Binder design against a Bacillota antibiotic biosynthesis monooxygenase

This site on the antibiotic biosynthesis monooxygenase from Bacillota mixes lysines, arginines and a few acids with small nonpolar patches, spread over helices and neighbouring strands. The chemical problem for a 93-residue minibinder was to cover those patches while accommodating the charged groups around them. All structures and changes in binding described here were computed, and none was confirmed by measurement.

The target sequence: MIKVIAKSIIKDGELEKVIDLYDELVQKTRQEDGCISYDLFQDINNENILTIVEQWESEEHLETHKKTVHFTRIVPQISDKRLNSEINILTKLK

The starting binder, which served as the first baseline: GISRARYAELARAARADFRQLFREAVREEGLRVDDEAERIFDEFFEENEDDFVRIYAIVFADPNGYQNPGFDAMLRKLPELMEELLARVRAAQ

Co-folded model of the target and the binder:
């Protein structure tokens, strides 16, 4: 079981566009085999900080996710609209 | 520098995985995945092999590729290549 924390700091003025892009990405990703959860969060102190919290059955499912049509079409558009990102790919210890 | 053998391995994997992505994209547009579409893919992949292999190596084959300074550029280049492919399939159908 793999947990992913994908934090993005969104450029000023791009927030609504990025949230709209996430509508399709979230909906389609939740339908993928091995997707346990895929949820978008917004920082309560800075609205431009968005975080996807993902849970996958395996690293193989996460690898397959990156090769989907929705990932390869949508994620680049989000990448174009962010200042910074941080991704942590985690396994549970406790 | 990657070795000739490693490049060939990456190219084979990239062709297989990007073909699958292409097929799914064609179907999502309501177009047919027929022999002509497959030929269009193979020709385009060969025309752009170095680009596809570089994208594959950085974005997909490297678990730590997201730390590569070129990661976002390669990630953005993929939909440009896929849109060109889809345009060729639309023109053929």

With Y66M, in a binder loop, the complex was predicted to be more loosely bound. Tyrosine had rested against I87 on a target strand, and methionine did the same. A flexible chain may cover that spot less well than a ring, but the contacts alone did not explain the loss.

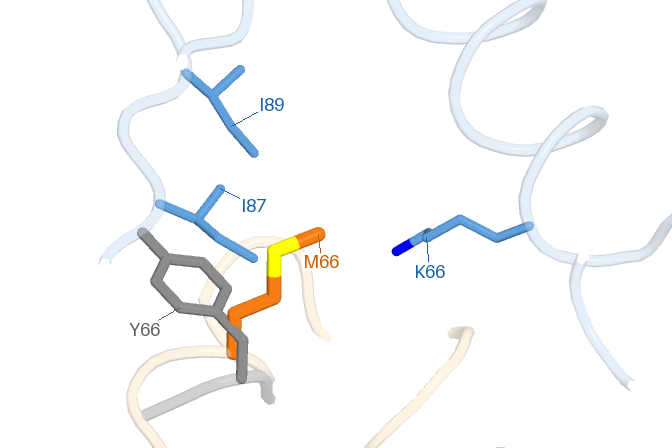
Y66M beside target K66, I87 and I89, with the old side chain gray, the new one orange and target residues blue. Dashes in these pictures mark polar contacts in a single prediction; the text goes by what most predictions agree on, which may be fewer bonds.

In the presence of D72Q, in the binder's third helix, modelled binding appeared greatly diminished. Aspartate had formed a hydrogen bond to target S79 and a salt bridge with target R82. Neutral glutamine kept only the hydrogen bond, which suggests that the charge mattered. Nearby, binder R76 gained a salt bridge with target D80 but came away from target P76.

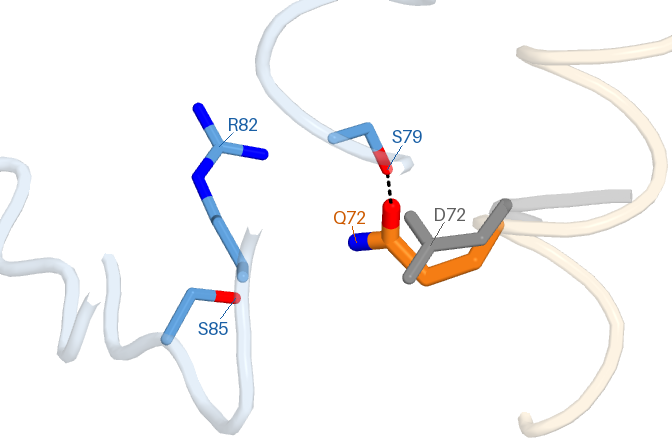
D72Q with target S79, R82 and S85.

Once L21Q was introduced into the first helix, the predicted interaction weakened sharply. Leucine had lain against target V69 and T72, whereas glutamine left both for target K67. A polar amide probably suited that small nonpolar patch poorly. New contacts from binder F60 to target T72 and binder Y66 to target I89 did not compensate.

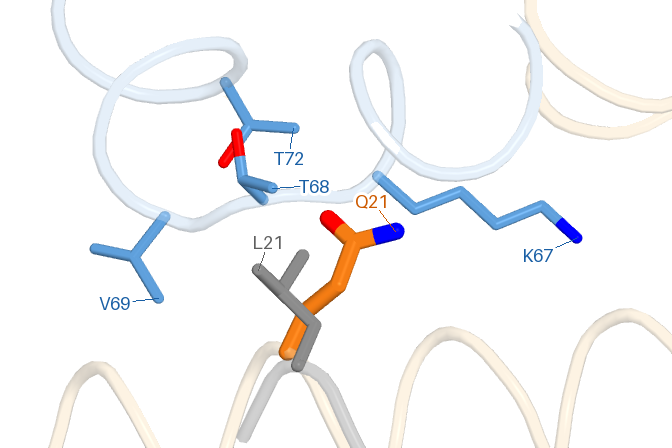
L21Q with target K67, T68, V69 and T72.

R76H, in the third helix, was likely a setback for predicted binding. Arginine had stretched across target P76 and D80. Histidine still touched D80 and hydrogen-bonded to it, but no longer met the proline, so arginine's reach may have been worth more than the new bond.

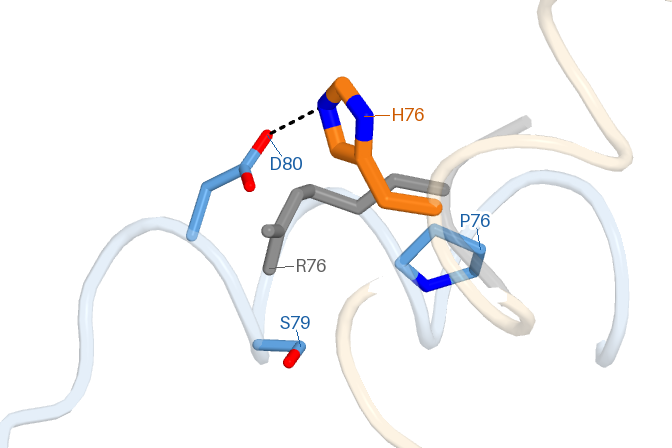
R76H with target P76, S79 and D80.

In terms of computed binding, the first-helix combination of D17R, L21M and E24K was a large step backward from the baseline. Binder D17 had paired with target K67, L21 had covered target V69 and T72, and E24 had touched V69. The variant could not be placed reliably on the target. Replacing two acids with bases beside a lysine-rich surface was a plausible cause, though no single edit could be blamed.

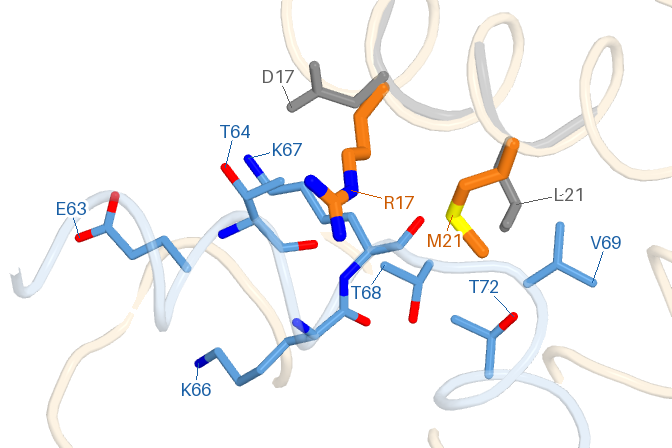
L21M and D17R laid onto the earlier design's pose, with target residues including K67, V69 and T72.

With E24D, E29D and Y66M together, the modelled complex seemed more tightly bound, and this variant became the baseline. The shorter D24 only grazed target V69, and M66 kept the contact with target I87. Position 29, previously without a lasting contact, now formed a salt bridge with target R73, while the unchanged binder E28 gained bridges to target K28 and R73. Since Y66M alone had been unfavorable, this charge network was the likelier source of the gain, but neither first-helix edit was tested alone.

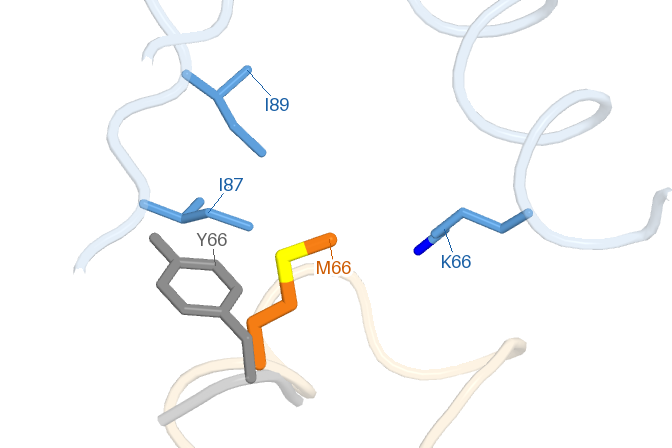
Y66M, one of this variant's three edits, with target K66, I87 and I89.

In the presence of D17E, D24K and L78S, predicted binding was much diminished, and no dependable binding arrangement emerged. The edits lengthened the acid paired with target K67, put a positive charge near target V69, and replaced a third-helix leucine that had rested on target T72 with a small polar residue. Any of these could have contributed.

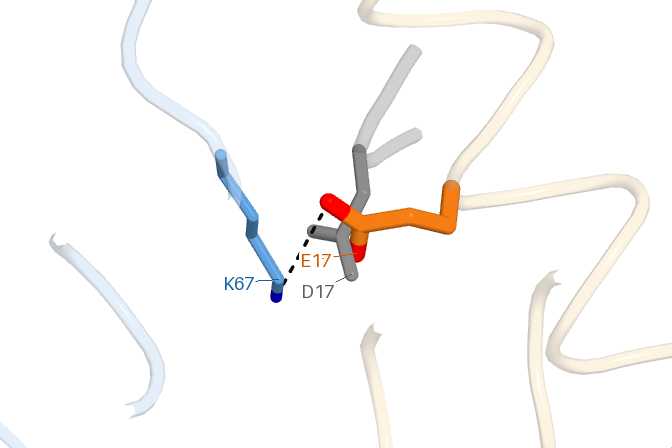
D17E with target K67.

Once D24N was introduced, the computed interaction weakened. Aspartate and asparagine both merely brushed target V69, and binder L75 even gained a contact with target V75, so the contacts did not account for the outcome. The two side chains are similar in size, which hints that the negative charge helped at a distance on this basic surface.

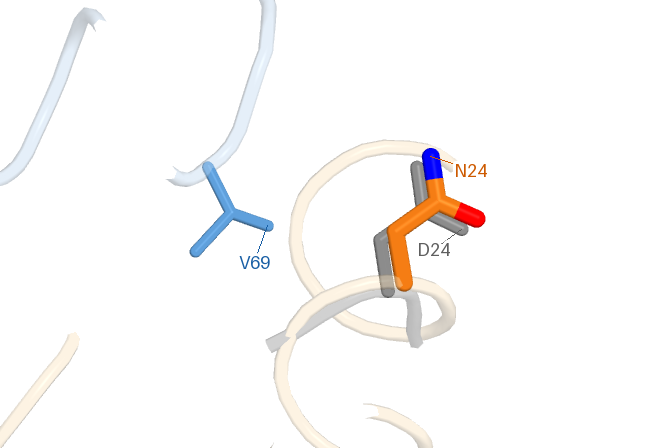
D24N with target V69.

D17T was likely a major setback, according to the prediction. Threonine still lay against target K67 but could not reproduce aspartate's salt bridge. Farther along the first helix, the bridges from binder E28 to target K28 and R73, and from binder D29 to R73, also disappeared. The pairing at position 17 may therefore have helped position the whole helix.

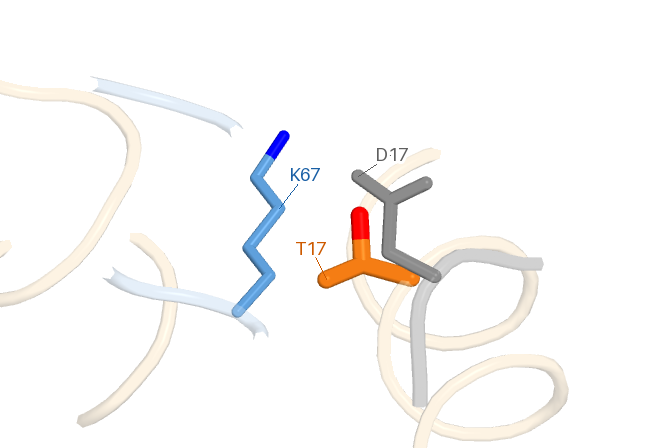
D17T with target K67.

For predicted binding, F60Y in the second helix was neither a gain nor a loss, and it was not carried forward. Tyrosine kept phenylalanine's contacts with target K66 and K67 and added a hydrogen bond to the K66 backbone. Binder E28 lost its bridge to target K28, however, and binder L75 left target P76, which may have offset the new bond.

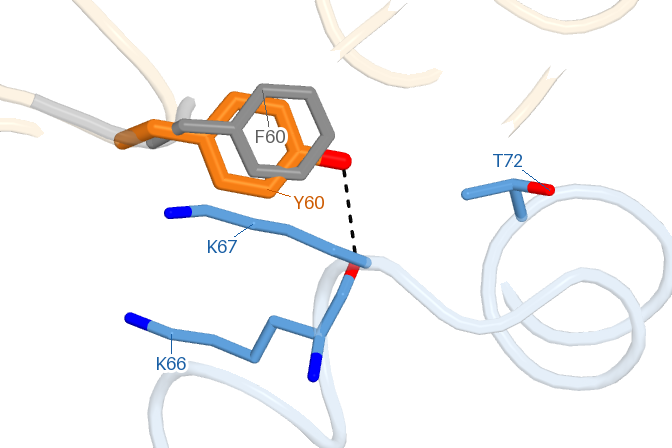
F60Y with target K66, K67 and T72.

With L21R, D29Q and R76M, the complex was expected to be far more loosely bound. R21 gave up leucine's contact with target V69 and only skimmed target K67 and T72. Q29 lost the bridge to target R73, and M76 met target S79 and D80 but not P76. The binder shifted, gaining contacts around its second helix and the following loop while breaking the bridges from binder D17 to target K67 and binder E28 to target K28. The three edits' effects could not be separated.

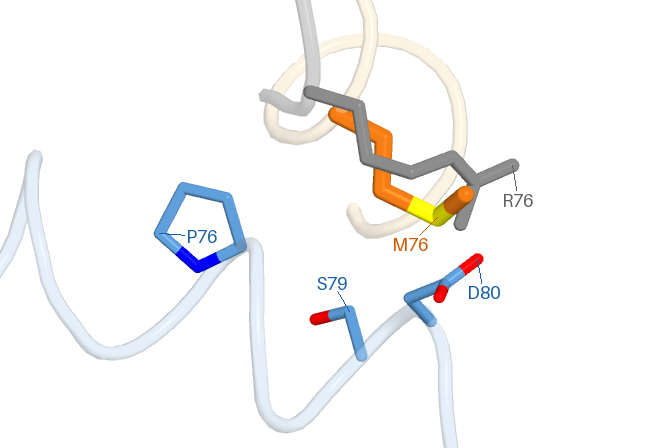
R76M with target P76, S79 and D80.

In the presence of D17A, computed binding appeared severely diminished. Alanine kept no lasting contact where aspartate had paired with target K67. Binder E28 and D29 both lost target R73, and binder F60 lost target K66. As with threonine, removing this acid disturbed distant contacts, supporting the inference that it anchored the first helix.

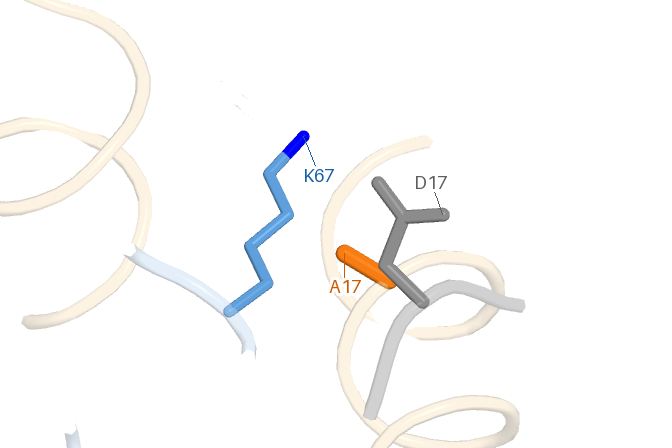
D17A with target K67.

Once L21F was introduced, the predicted interaction weakened drastically, and the binder no longer had a well-defined placement. Phenylalanine is nonpolar like the leucine that had covered target V69 and T72, but bulkier and more rigid. Taken with the glutamine result, this suggested that the patch required a particular shape as well as nonpolar character.

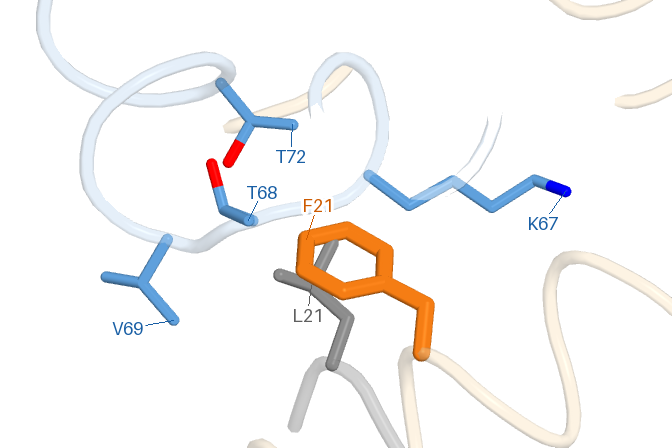
L21F with target K67, T68, V69 and T72.

I58V, in the second helix, was likely an improvement in modelled binding, and it was carried into the baseline. Neither isoleucine nor valine made a persistent target contact. Elsewhere, binder M66 gained contact with target K66, binder Q67 hydrogen-bonded to the backbone of target I87, and binder D72 settled against target S79. Removing one carbon may have let the neighbouring loop sit closer, an indirect effect at most.

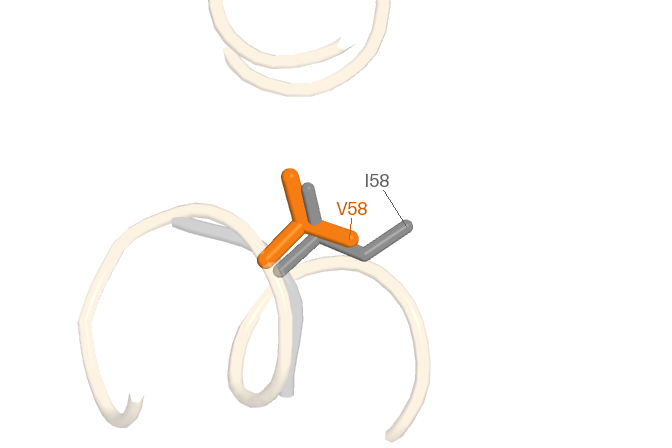
I58V, with no target residue near enough to be drawn.

In terms of predicted binding, R76Y was a step backward from the baseline. Arginine had lain across target P76 and D80 and, in this baseline, also hydrogen-bonded to target S79. Tyrosine made only glancing contact with P76 and D80 and lost the hydrogen bond. Like histidine, it probably could not follow the surface as a long, flexible side chain could.

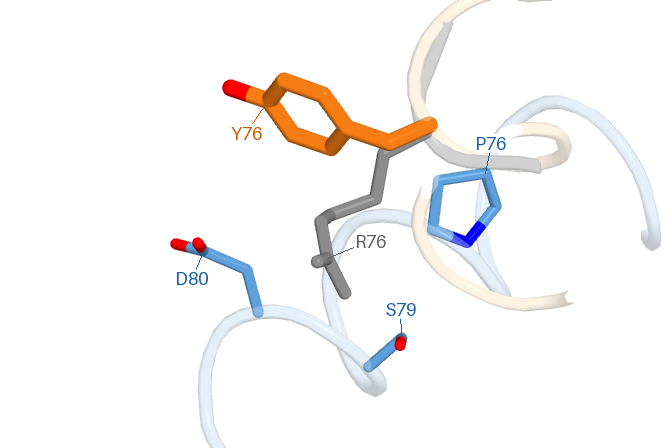
R76Y with target P76, S79 and D80.

With F44V, D62S and E83D, the modelled complex seemed about as tightly bound as before, and the baseline stood. Positions 44 and 83, in the second and third helices, had no sustained target contact before or after, and loop position 62 only grazed target K66 with either residue. Binder A25 gained a contact with target V69. The edits' distance from the main contacts may explain the small net effect.

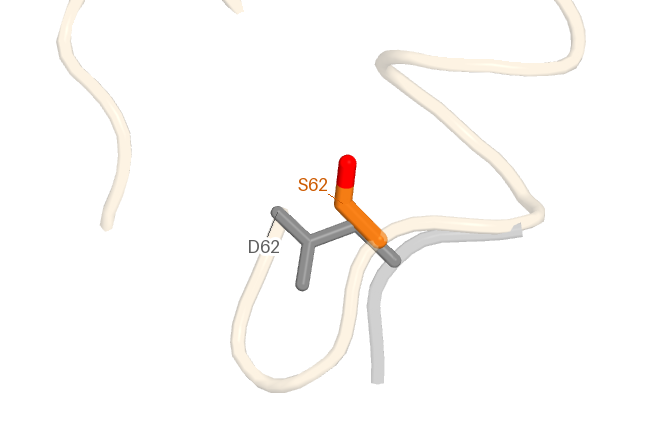
D62S, with no target residue near enough to be drawn.

The best design overall carried E24D, E29D, I58V and Y66M. It was predicted to bind far better than the start, with a confidently modelled interface.

Its sequence: GISRARYAELARAARADFRQLFRDAVREDGLRVDDEAERIFDEFFEENEDDFVRIYAVVFADPNGMQNPGFDAMLRKLPELMEELLARVRAAQ

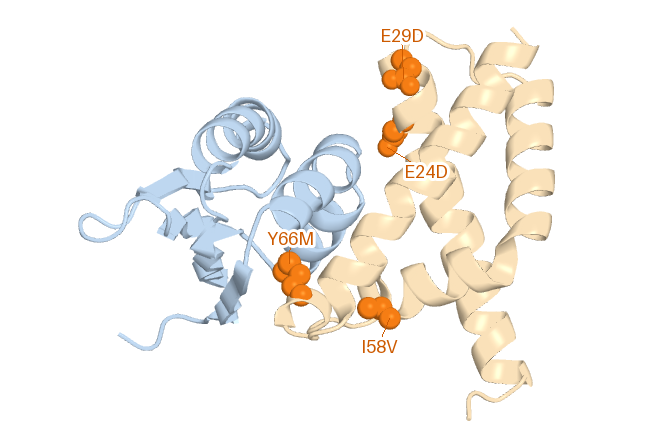
The final complex, with the target pale blue, the binder pale orange and side chains that differ from the start as orange spheres.

The predictions favor a binder that meets this target's basic residues with well-placed acids. The clearest cases are aspartate at binder position 17, facing target K67, and at 72, facing target R82 and S79. Binder E28 and D29 extend the pattern to target K28 and R73, and aspartate is preferred to asparagine at binder position 24.

Between these charges, the models favor leucine at binder position 21 on target V69 and T72, and arginine at 76 across target P76, S79 and D80. Binder position 60 accepts phenylalanine or tyrosine against target K66 and K67, and valine is preferred to isoleucine at 58. Binder L75, L78 and P79 cover the target helix from F71 to P76, V59 and Q67 supply hydrogen bonds to target K66 and I87, and M66 lies on I87, though none of these was individually shown to be the best choice.

The predictions argue against neutralizing the acids at binder positions 17, 24 and 72, putting an amide or a bulky ring at 21, or putting a ring at 76. Added positive charge on the first helix also looks unfavorable, although it was only ever tried alongside other edits.